Biochemist: The target is mosquito odorant-binding protein 7: MLHEICIAESGASEELLRTCLGGTVPEDPASKCYIHCLFDKIDVVDEETGRILLDRLLYIIPDDVKQAVDHLTRECSHIVTPDKCETAYETVKCYFNAHDEVIKFCHLLVME

The starting nanobody is: QVQLVESGGGLVQAGGSLRLSCAASGRTVSTYSTGWFRQAQGKEREFVATISARKGYTYYTNSVKGRFTISRDDATNTVYLQMNSLKPEDTAIYYCAAVPNPLYPFLDDEEYVDYWGQGTQVTVSS

Here is the predicted structure of the unmutated complex.
């Protein structure tokens, strides 16, 4: 349901989103808004600023990934732009630079 | 842990309205996704409506869009289903359901449901 809702709301191409599995964050405007939609629906978007606050998930995630989430939050939660979709895109780019397991974030993006 | 108790079912004529209540205990209802499923006699249980944690995004099965409204009251820890313009095909046992995992923000598949209520009967006569 989440993937289909966010495809419908963003107009993103599934083909372009899958390029993330090859290590490239998709840069087209619809893919950026798809990323924002995913973060918004799982409630990690700050409503006032548009910042991505992954630490909101700490209460539910396994202990062995809590340190990685805390690190990503410290490194990447400051990113804000005037456009919430662009903020989400720049934040995911920051995650790719800060964390070795980039493929895991791509699976979240494409629901695989 | 979450416990869910439904109420508000009953007999109503076609075109009428009912409001179902789902009283939750344990965790605050705004911290997890909740929804309603229904099961007509001889059929599989089906998704009706869901409300997401915190931001309260709502989604409905197509057959109830525009007639049913899911809502939540954090002060009473209760989820509601307002059912308007009821039809005989809405006759079913209605179940409140919850999934506390935020990675499943929309409760549309019963395989992911962690907590069920016992159900309340809604009967719509023609």
């Amino acid at each position: 349901m989440l993937h289909e809702i966010c495809i419908a709301e963003s107009g993103a191409s599934e083909e372009l989103l899958r390029t993330c599995l090859g290590g490239t964050v998709p840069e087209d405007p619809a893919s950026k808004c798809y990323i924002h939609c995913l973060f918004d629906k799982i409630d990690v978007v700050d409503e006032e600023t548009g910042r991505i606050l992954l630490d909101r998930l700490l209460y539910i995630i396994p202990d062995d990934v809590k340190q990685a989430v805390d690190h990503l939050t410290r490194e990447c939660s400051h990113i804000v732009t005037p456009d919430k979709c662009e903020t989400a895109y720049e934040t995911v780019k920051c995650y790719f630079n800060a964390h070795d397991e980039v493929i895991k974030f791509c699976h979240l993006l494409v629901m695989e | 842990q979450v416990q869910l108790v439904e109420s508000g079912g009953g007999l109503v004529q076609a075109g009428g309205s009912l409001r179902l209540s789902c009283a939750a205990s344990g965790r605050t209802v705004s911290t997890y996704s909740t929804g309603w499923f229904r099961q007509a006699q001889g059929k599989e249980r089906e998704f009706v409506a869901t409300i997401s944690a915190r931001k309260g995004y709502t989604y409905y099965t197509n057959s109830v869009k525009g007639r049913f409204t899911i809502s939540r009251d954090d002060a009473t820890n209760t989820v509601y289903l307002q059912m308007n313009s009821l039809k005989p095909e809405d006759t079913a046992i209605y179940y409140c359901a919850a999934v506390p995992n935020p990675l499943y923000p929309f409760l549309d598949d019963e395989e992911y449901v962690d907590y069920w209520g016992q159900g309340t009967q809604v009967t719509v006569s023609s």

All structures and outcomes here are computed predictions, not measurements.

The first round makes Pro102Trp and Pro105Tyr in the nanobody's CDR3. Pro102 rests against target Leu57 and Ile60, and Pro105 against target Leu2, Lys41 and Ile42. Does this variant outperform the start?

Structural biologist: No, it is predicted to underperform, so the start remains the running best. No reliable pose emerges to show new contacts. Large aromatics may not fit where compact prolines sit.

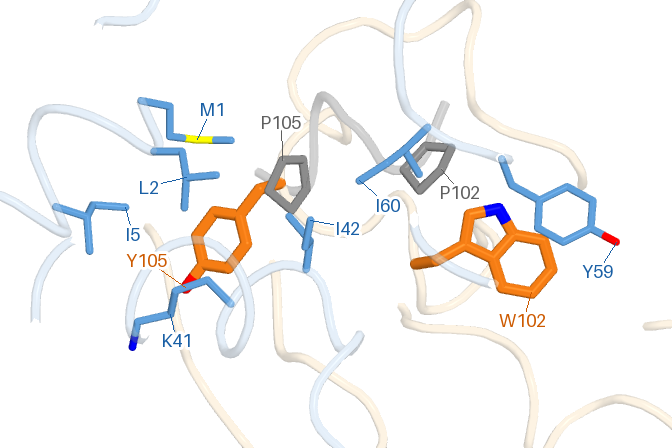
Pro102Trp and Pro105Tyr near target Leu2, Lys41 and Ile60, with old side chains gray, new ones orange and target residues blue. In every panel, a dashed line is a polar contact in that particular model; the text counts only contacts that most of the models share.

Biochemist: Next come Pro100Ser and Tyr104Ile in CDR3. Pro100 grazes target Ile60, while Tyr104 has no steady partner. Does binding survive intact?

Structural biologist: Yes, and predicted binding improves, making this the running best. Neither new residue steadily touches the target, so contacts don't explain the gain.

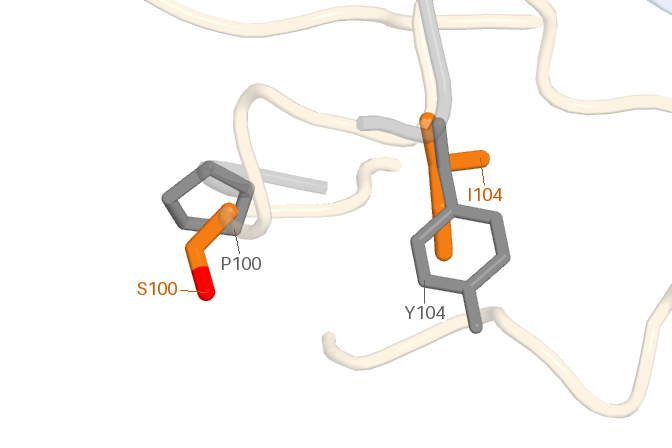
Pro100Ser and Tyr104Ile, with no target residue close enough to draw.

Biochemist: Take Tyr59Arg and Pro102Tyr. In CDR2, Tyr59 lies against target Met1 and Ile5 and hydrogen-bonds to target Glu9 and Lys41; Pro102 meets target Ile60. Is this a better binder?

Structural biologist: No, it is predicted to be far poorer, with no dependable pose. Arginine might suit target Glu9, but could repel target Lys41 and sacrifices the ring's packing.

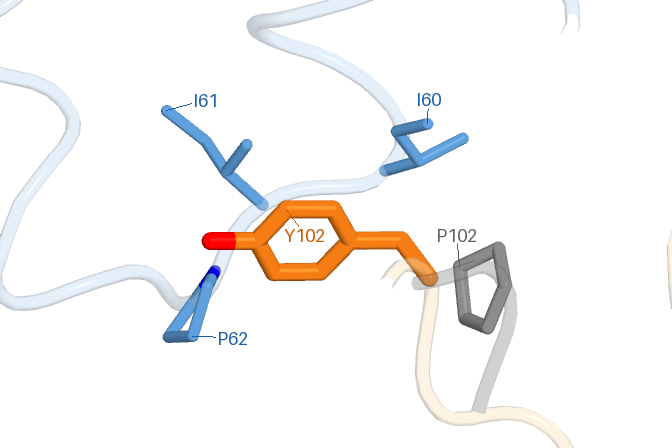
Pro102Tyr near target Ile60, Ile61 and Pro62.

Biochemist: Thr50 in CDR2 brushes target Met1, and Pro102 contacts target Ile60. Does Thr50Ile with Pro102Ser represent an improvement?

Structural biologist: No, a large predicted regression, with uncertain placement. Serine may loosen the loop and offer less nonpolar surface, though Thr50Ile could also contribute.

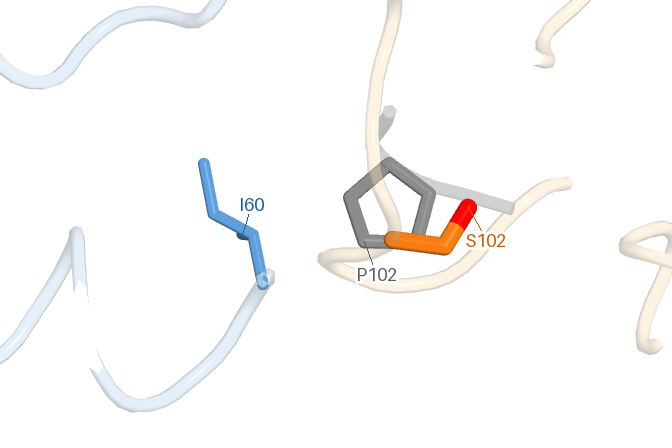
Pro102Ser near target Ile60.

Biochemist: Tyr57 in CDR2 hydrogen-bonds to target Asp40 and leans on it and neighboring Lys41. Asp108 in CDR3 touches target Met1. Do Tyr57Asp and Asp108Glu gain or lose affinity?

Structural biologist: They lose much of the predicted affinity. The new contacts are unclear, but aspartate removes the ring and probably puts negative charge beside target Asp40.

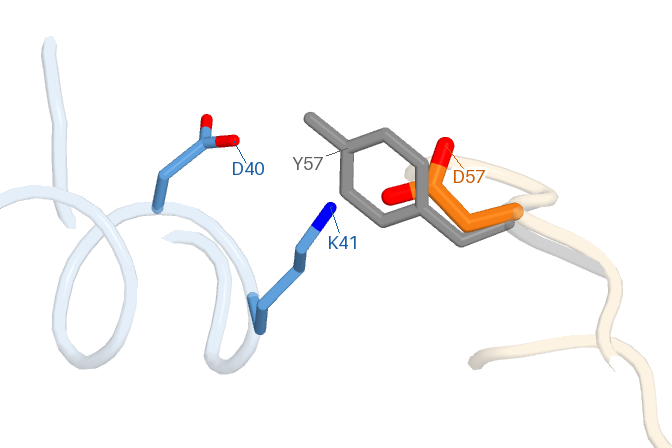
Tyr57Asp laid onto the earlier pose, near target Asp40 and Lys41.

Biochemist: In CDR3, Leu103 skims target Ile42, while Pro105 nestles against target Leu2, Lys41 and Ile42. Do Leu103Ala and Pro105Arg leave affinity intact?

Structural biologist: No, modelled affinity drops sharply, and no convincing pose appears. A long, positive arginine seems ill suited to a partly nonpolar patch containing target Lys41.

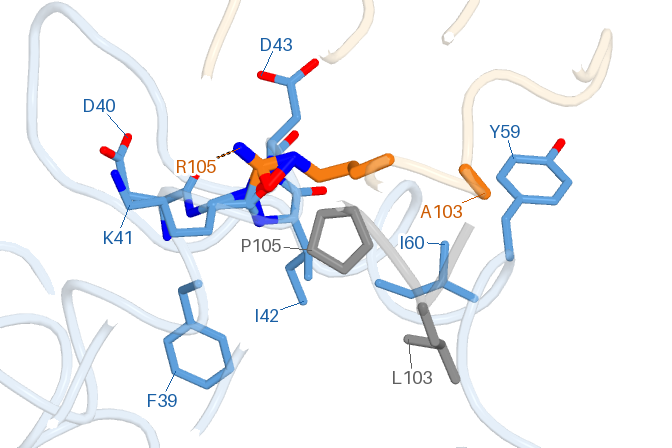
Leu103Ala and Pro105Arg near target Lys41, Ile42 and Ile60.

Biochemist: Tyr59Phe removes the hydroxyl bonding to target Glu9 and Lys41, and Leu103Trp enlarges a residue just reaching target Ile42. Is it correct that this outperforms the running best?

Structural biologist: No, it underperforms badly in the predictions, without a settled pose. The lost hydrogen bonds are a plausible cause, but so is tryptophan's bulk.

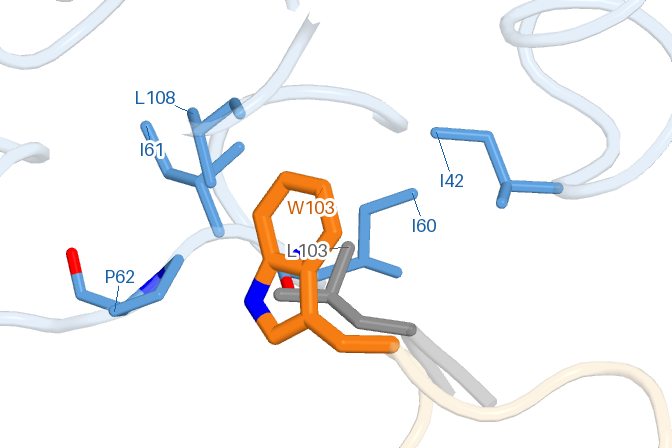
Leu103Trp near target Ile42, Ile60 and Leu108.

Biochemist: In CDR2, Arg54 lies against target Asp43, and Tyr57 engages target Asp40 and Lys41. Does binding survive Arg54Ile and Tyr57Ser?

Structural biologist: No, computed binding weakens greatly, leaving the contacts undefined. Serine keeps a hydroxyl but probably lacks tyrosine's reach and packing surface.

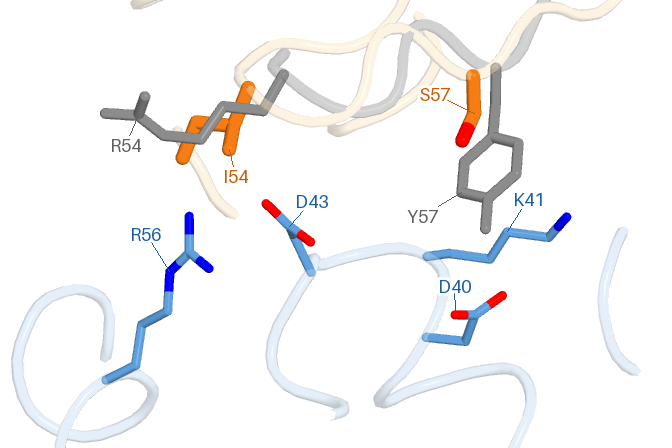
Arg54Ile and Tyr57Ser near target Asp40, Lys41, Asp43 and Arg56.

Biochemist: Phe106 in CDR3 covers target Met1, Leu2, Ile5 and Lys41; Leu103 grazes target Ile42. Do Leu103Ala and Phe106Met make a better binder?

Structural biologist: No, a much poorer one is predicted, with no trustworthy pose. Flexible methionine may not replace a flat ring, although shortening Leu103 could matter too.

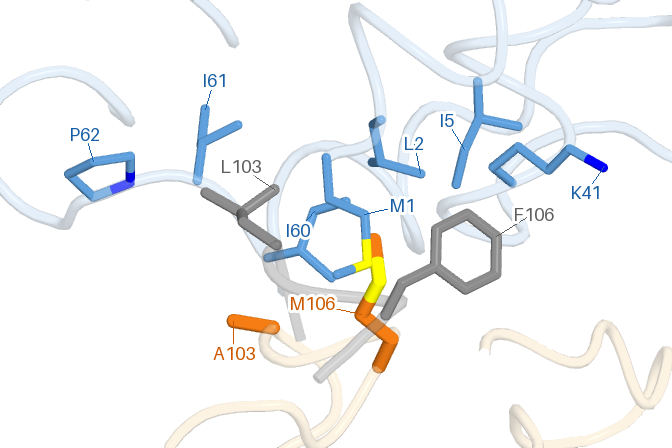
Leu103Ala and Phe106Met near target Met1, Leu2, Ile5 and Ile60.

Biochemist: Phe106Ile replaces that same ring, and Asp108Gly removes a side chain touching target Met1. Is that an improvement?

Structural biologist: No, it is a steep predicted regression, and the placement is unreliable. Both Phe106 replacements are nonpolar, hinting that shape matters as well, though neither is tested alone.

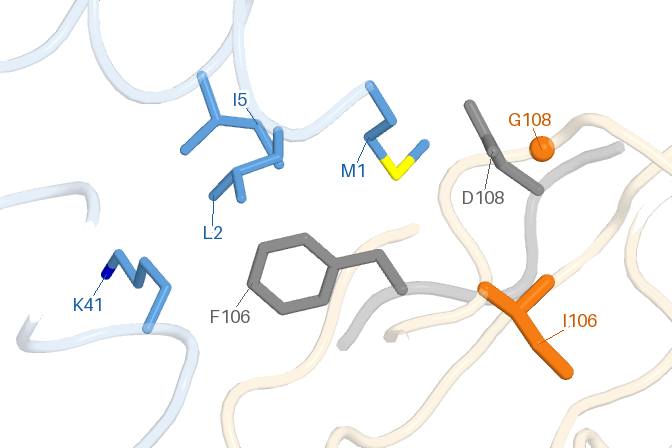
Phe106Ile and Asp108Gly laid onto the earlier pose, near target Met1, Leu2, Ile5 and Lys41.

Biochemist: Thr34 in CDR1 and Ala53 in CDR2 make no steady target contact. Do Thr34Ile and Ala53Phe gain or lose affinity?

Structural biologist: They gain predicted affinity, and both join the running best. Phe53 now presses against target Ile42 and Asp43, while Ile34 has no consistent partner. Added packing is a likely reason, though Ile34 might help indirectly.

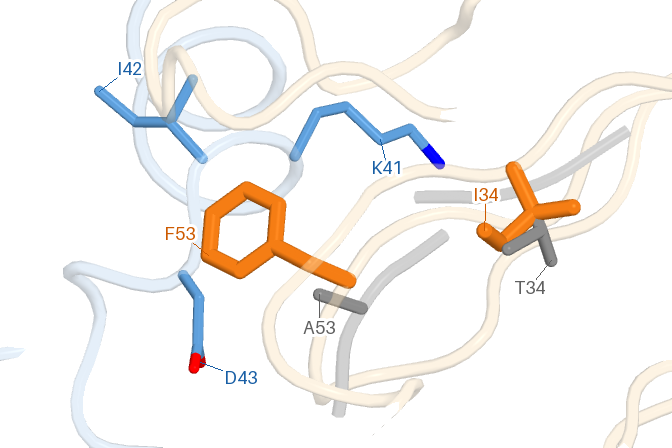
Thr34Ile and Ala53Phe, with target Lys41, Ile42 and Asp43.

Biochemist: Phe53Leu changes that new contact, and Tyr59Trp changes the residue engaging target Met1, Ile5, Glu9 and Lys41. Is affinity left intact?

Structural biologist: No, expected affinity falls steeply, with no clear pose. Tryptophan is larger and lacks tyrosine's hydroxyl, while leucine may cover less of the target than phenylalanine.

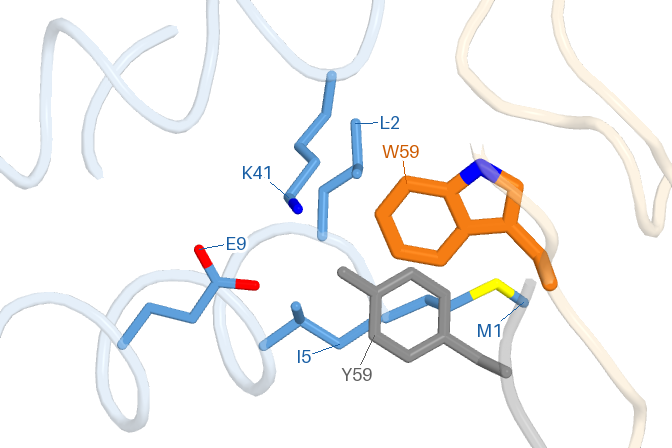
Tyr59Trp near target Met1, Ile5, Glu9 and Lys41.

Biochemist: Pro102 still meets target Ile60, and Pro105 target Leu2, Lys41 and Ile42. Does Pro102Val with Pro105Phe outperform the running best?

Structural biologist: No, it is predicted to fall far short, and its contacts are unresolved. Both replacements are nonpolar, which suggests that proline's shape or backbone constraint matters.

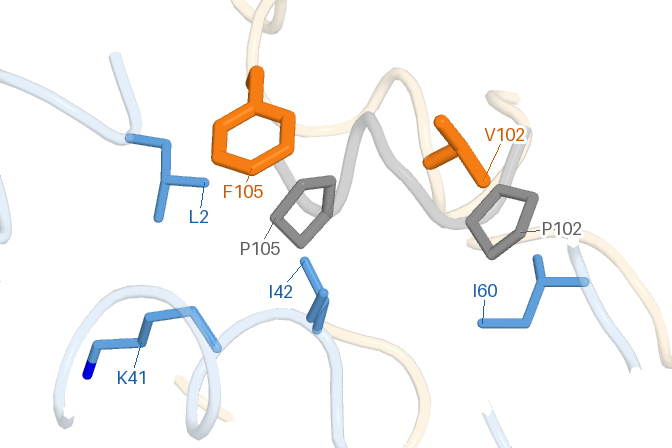
Pro102Val and Pro105Phe laid onto the earlier pose, near target Leu2, Lys41, Ile42 and Ile60.

Biochemist: Pro102Thr and Pro105Ser put small polar residues at those same contacts. Does binding survive?

Structural biologist: No, modelled binding weakens severely, again without a firm pose. Small size seems insufficient too; one or both prolines may hold CDR3 in shape.

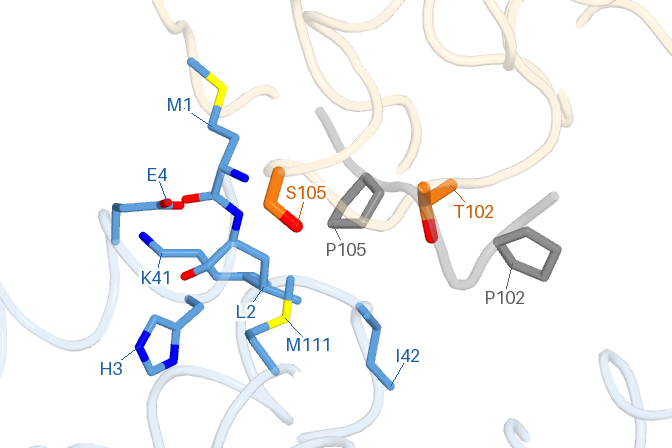
Pro102Thr and Pro105Ser laid onto the earlier pose, near target Leu2, Lys41 and Ile42.

Biochemist: Tyr57Trp and Tyr59His replace the tyrosines that hydrogen-bond to target Asp40, Glu9 and Lys41. Is this version the better binder?

Structural biologist: No, it is computed to be far poorer and cannot be placed reliably. Both residues stay aromatic, but their polar atoms probably sit in less useful positions.

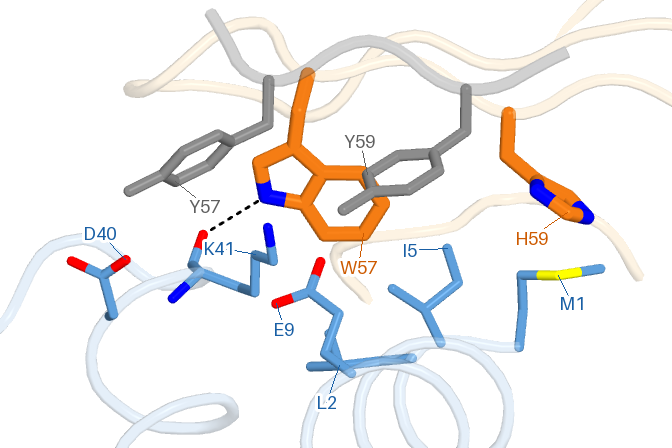
Tyr57Trp and Tyr59His near target Ile5, Glu9, Asp40 and Lys41.

Biochemist: Lys55 in CDR2 forms salt bridges with target Asp40 and Asp43 and touches target Glu47; Tyr57 meets target Asp40 and Lys41. Are Lys55Arg and Tyr57Arg an improvement?

Structural biologist: No, a major predicted regression, with no credible pose. Although this patch is acidic, extra positive charge may not compensate for the lost ring, and Arg57 could repel target Lys41.

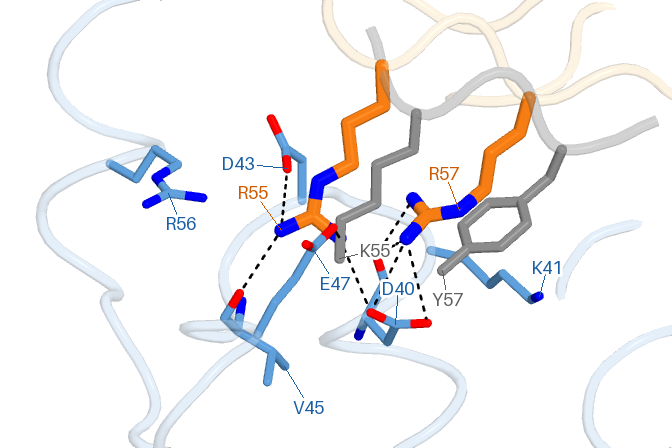
Lys55Arg and Tyr57Arg near target Asp40, Lys41, Asp43 and Glu47.

Biochemist: Arg54 forms a salt bridge with target Asp43 but also sits near target Arg56. Tyr112 in CDR3 has no steady partner. Do Arg54Gly and Tyr112Asp gain or lose affinity?

Structural biologist: They gain predicted affinity and are carried forward. Gly54 only brushes target Asp43, and Asp112 makes no stable contact. Elsewhere, nanobody Thr31 picks up the target's Tyr59, and Pro102 adds target Leu57 and Ile61. Target Asp43 loses its packing with nanobody Phe53 and its salt bridge with nanobody Lys55. Glycine may relieve repulsion and let the loops resettle, but neither mutation is isolated.

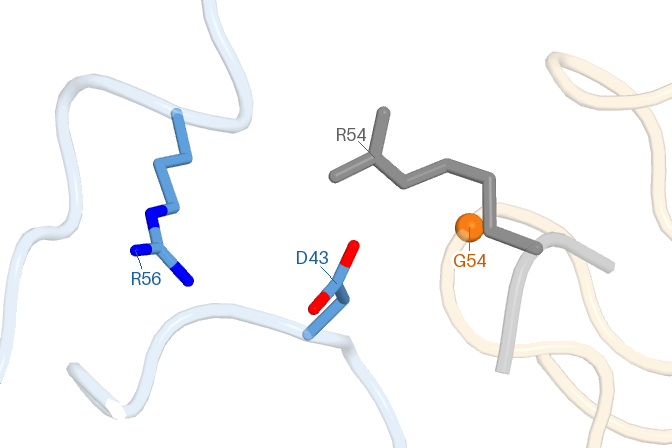
Arg54Gly near target Asp43 and Arg56.

Biochemist: Which design is best overall?

Structural biologist: The one carrying Thr34Ile, Ala53Phe, Arg54Gly, Pro100Ser, Tyr104Ile and Tyr112Asp. It is predicted to bind far better than the start, with moderate confidence in its interface.

Its sequence is: QVQLVESGGGLVQAGGSLRLSCAASGRTVSTYSIGWFRQAQGKEREFVATISFGKGYTYYTNSVKGRFTISRDDATNTVYLQMNSLKPEDTAIYYCAAVSNPLIPFLDDEEDVDYWGQGTQVTVSS

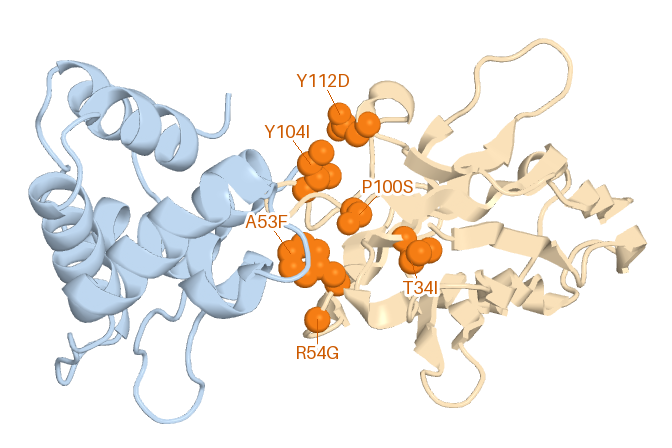
The final complex, with the target pale blue, the nanobody pale orange and side chains differing from the start as orange spheres.

Biochemist: What does this target want from a binder?

Structural biologist: The predictions favor tyrosines at nanobody positions 57 and 59, combining ring packing with hydrogen bonds to target Asp40, Glu9 and Lys41, and lysine at 55, pairing with target Asp40 and Glu47. In CDR3, they favor rigid Pro102 against target Leu57, Ile60 and Ile61, with Pro105 and aromatic Phe106 covering the target's nonpolar N-terminus and Lys41.

The predicted gains lie around that core, including phenylalanine at 53 against target Ile42 and glycine at 54 near target Arg56. Since mutations come in pairs, each individual preference is an inference. Still, the predictions argue against replacing the core tyrosines, prolines or Phe106, even with chemically similar residues.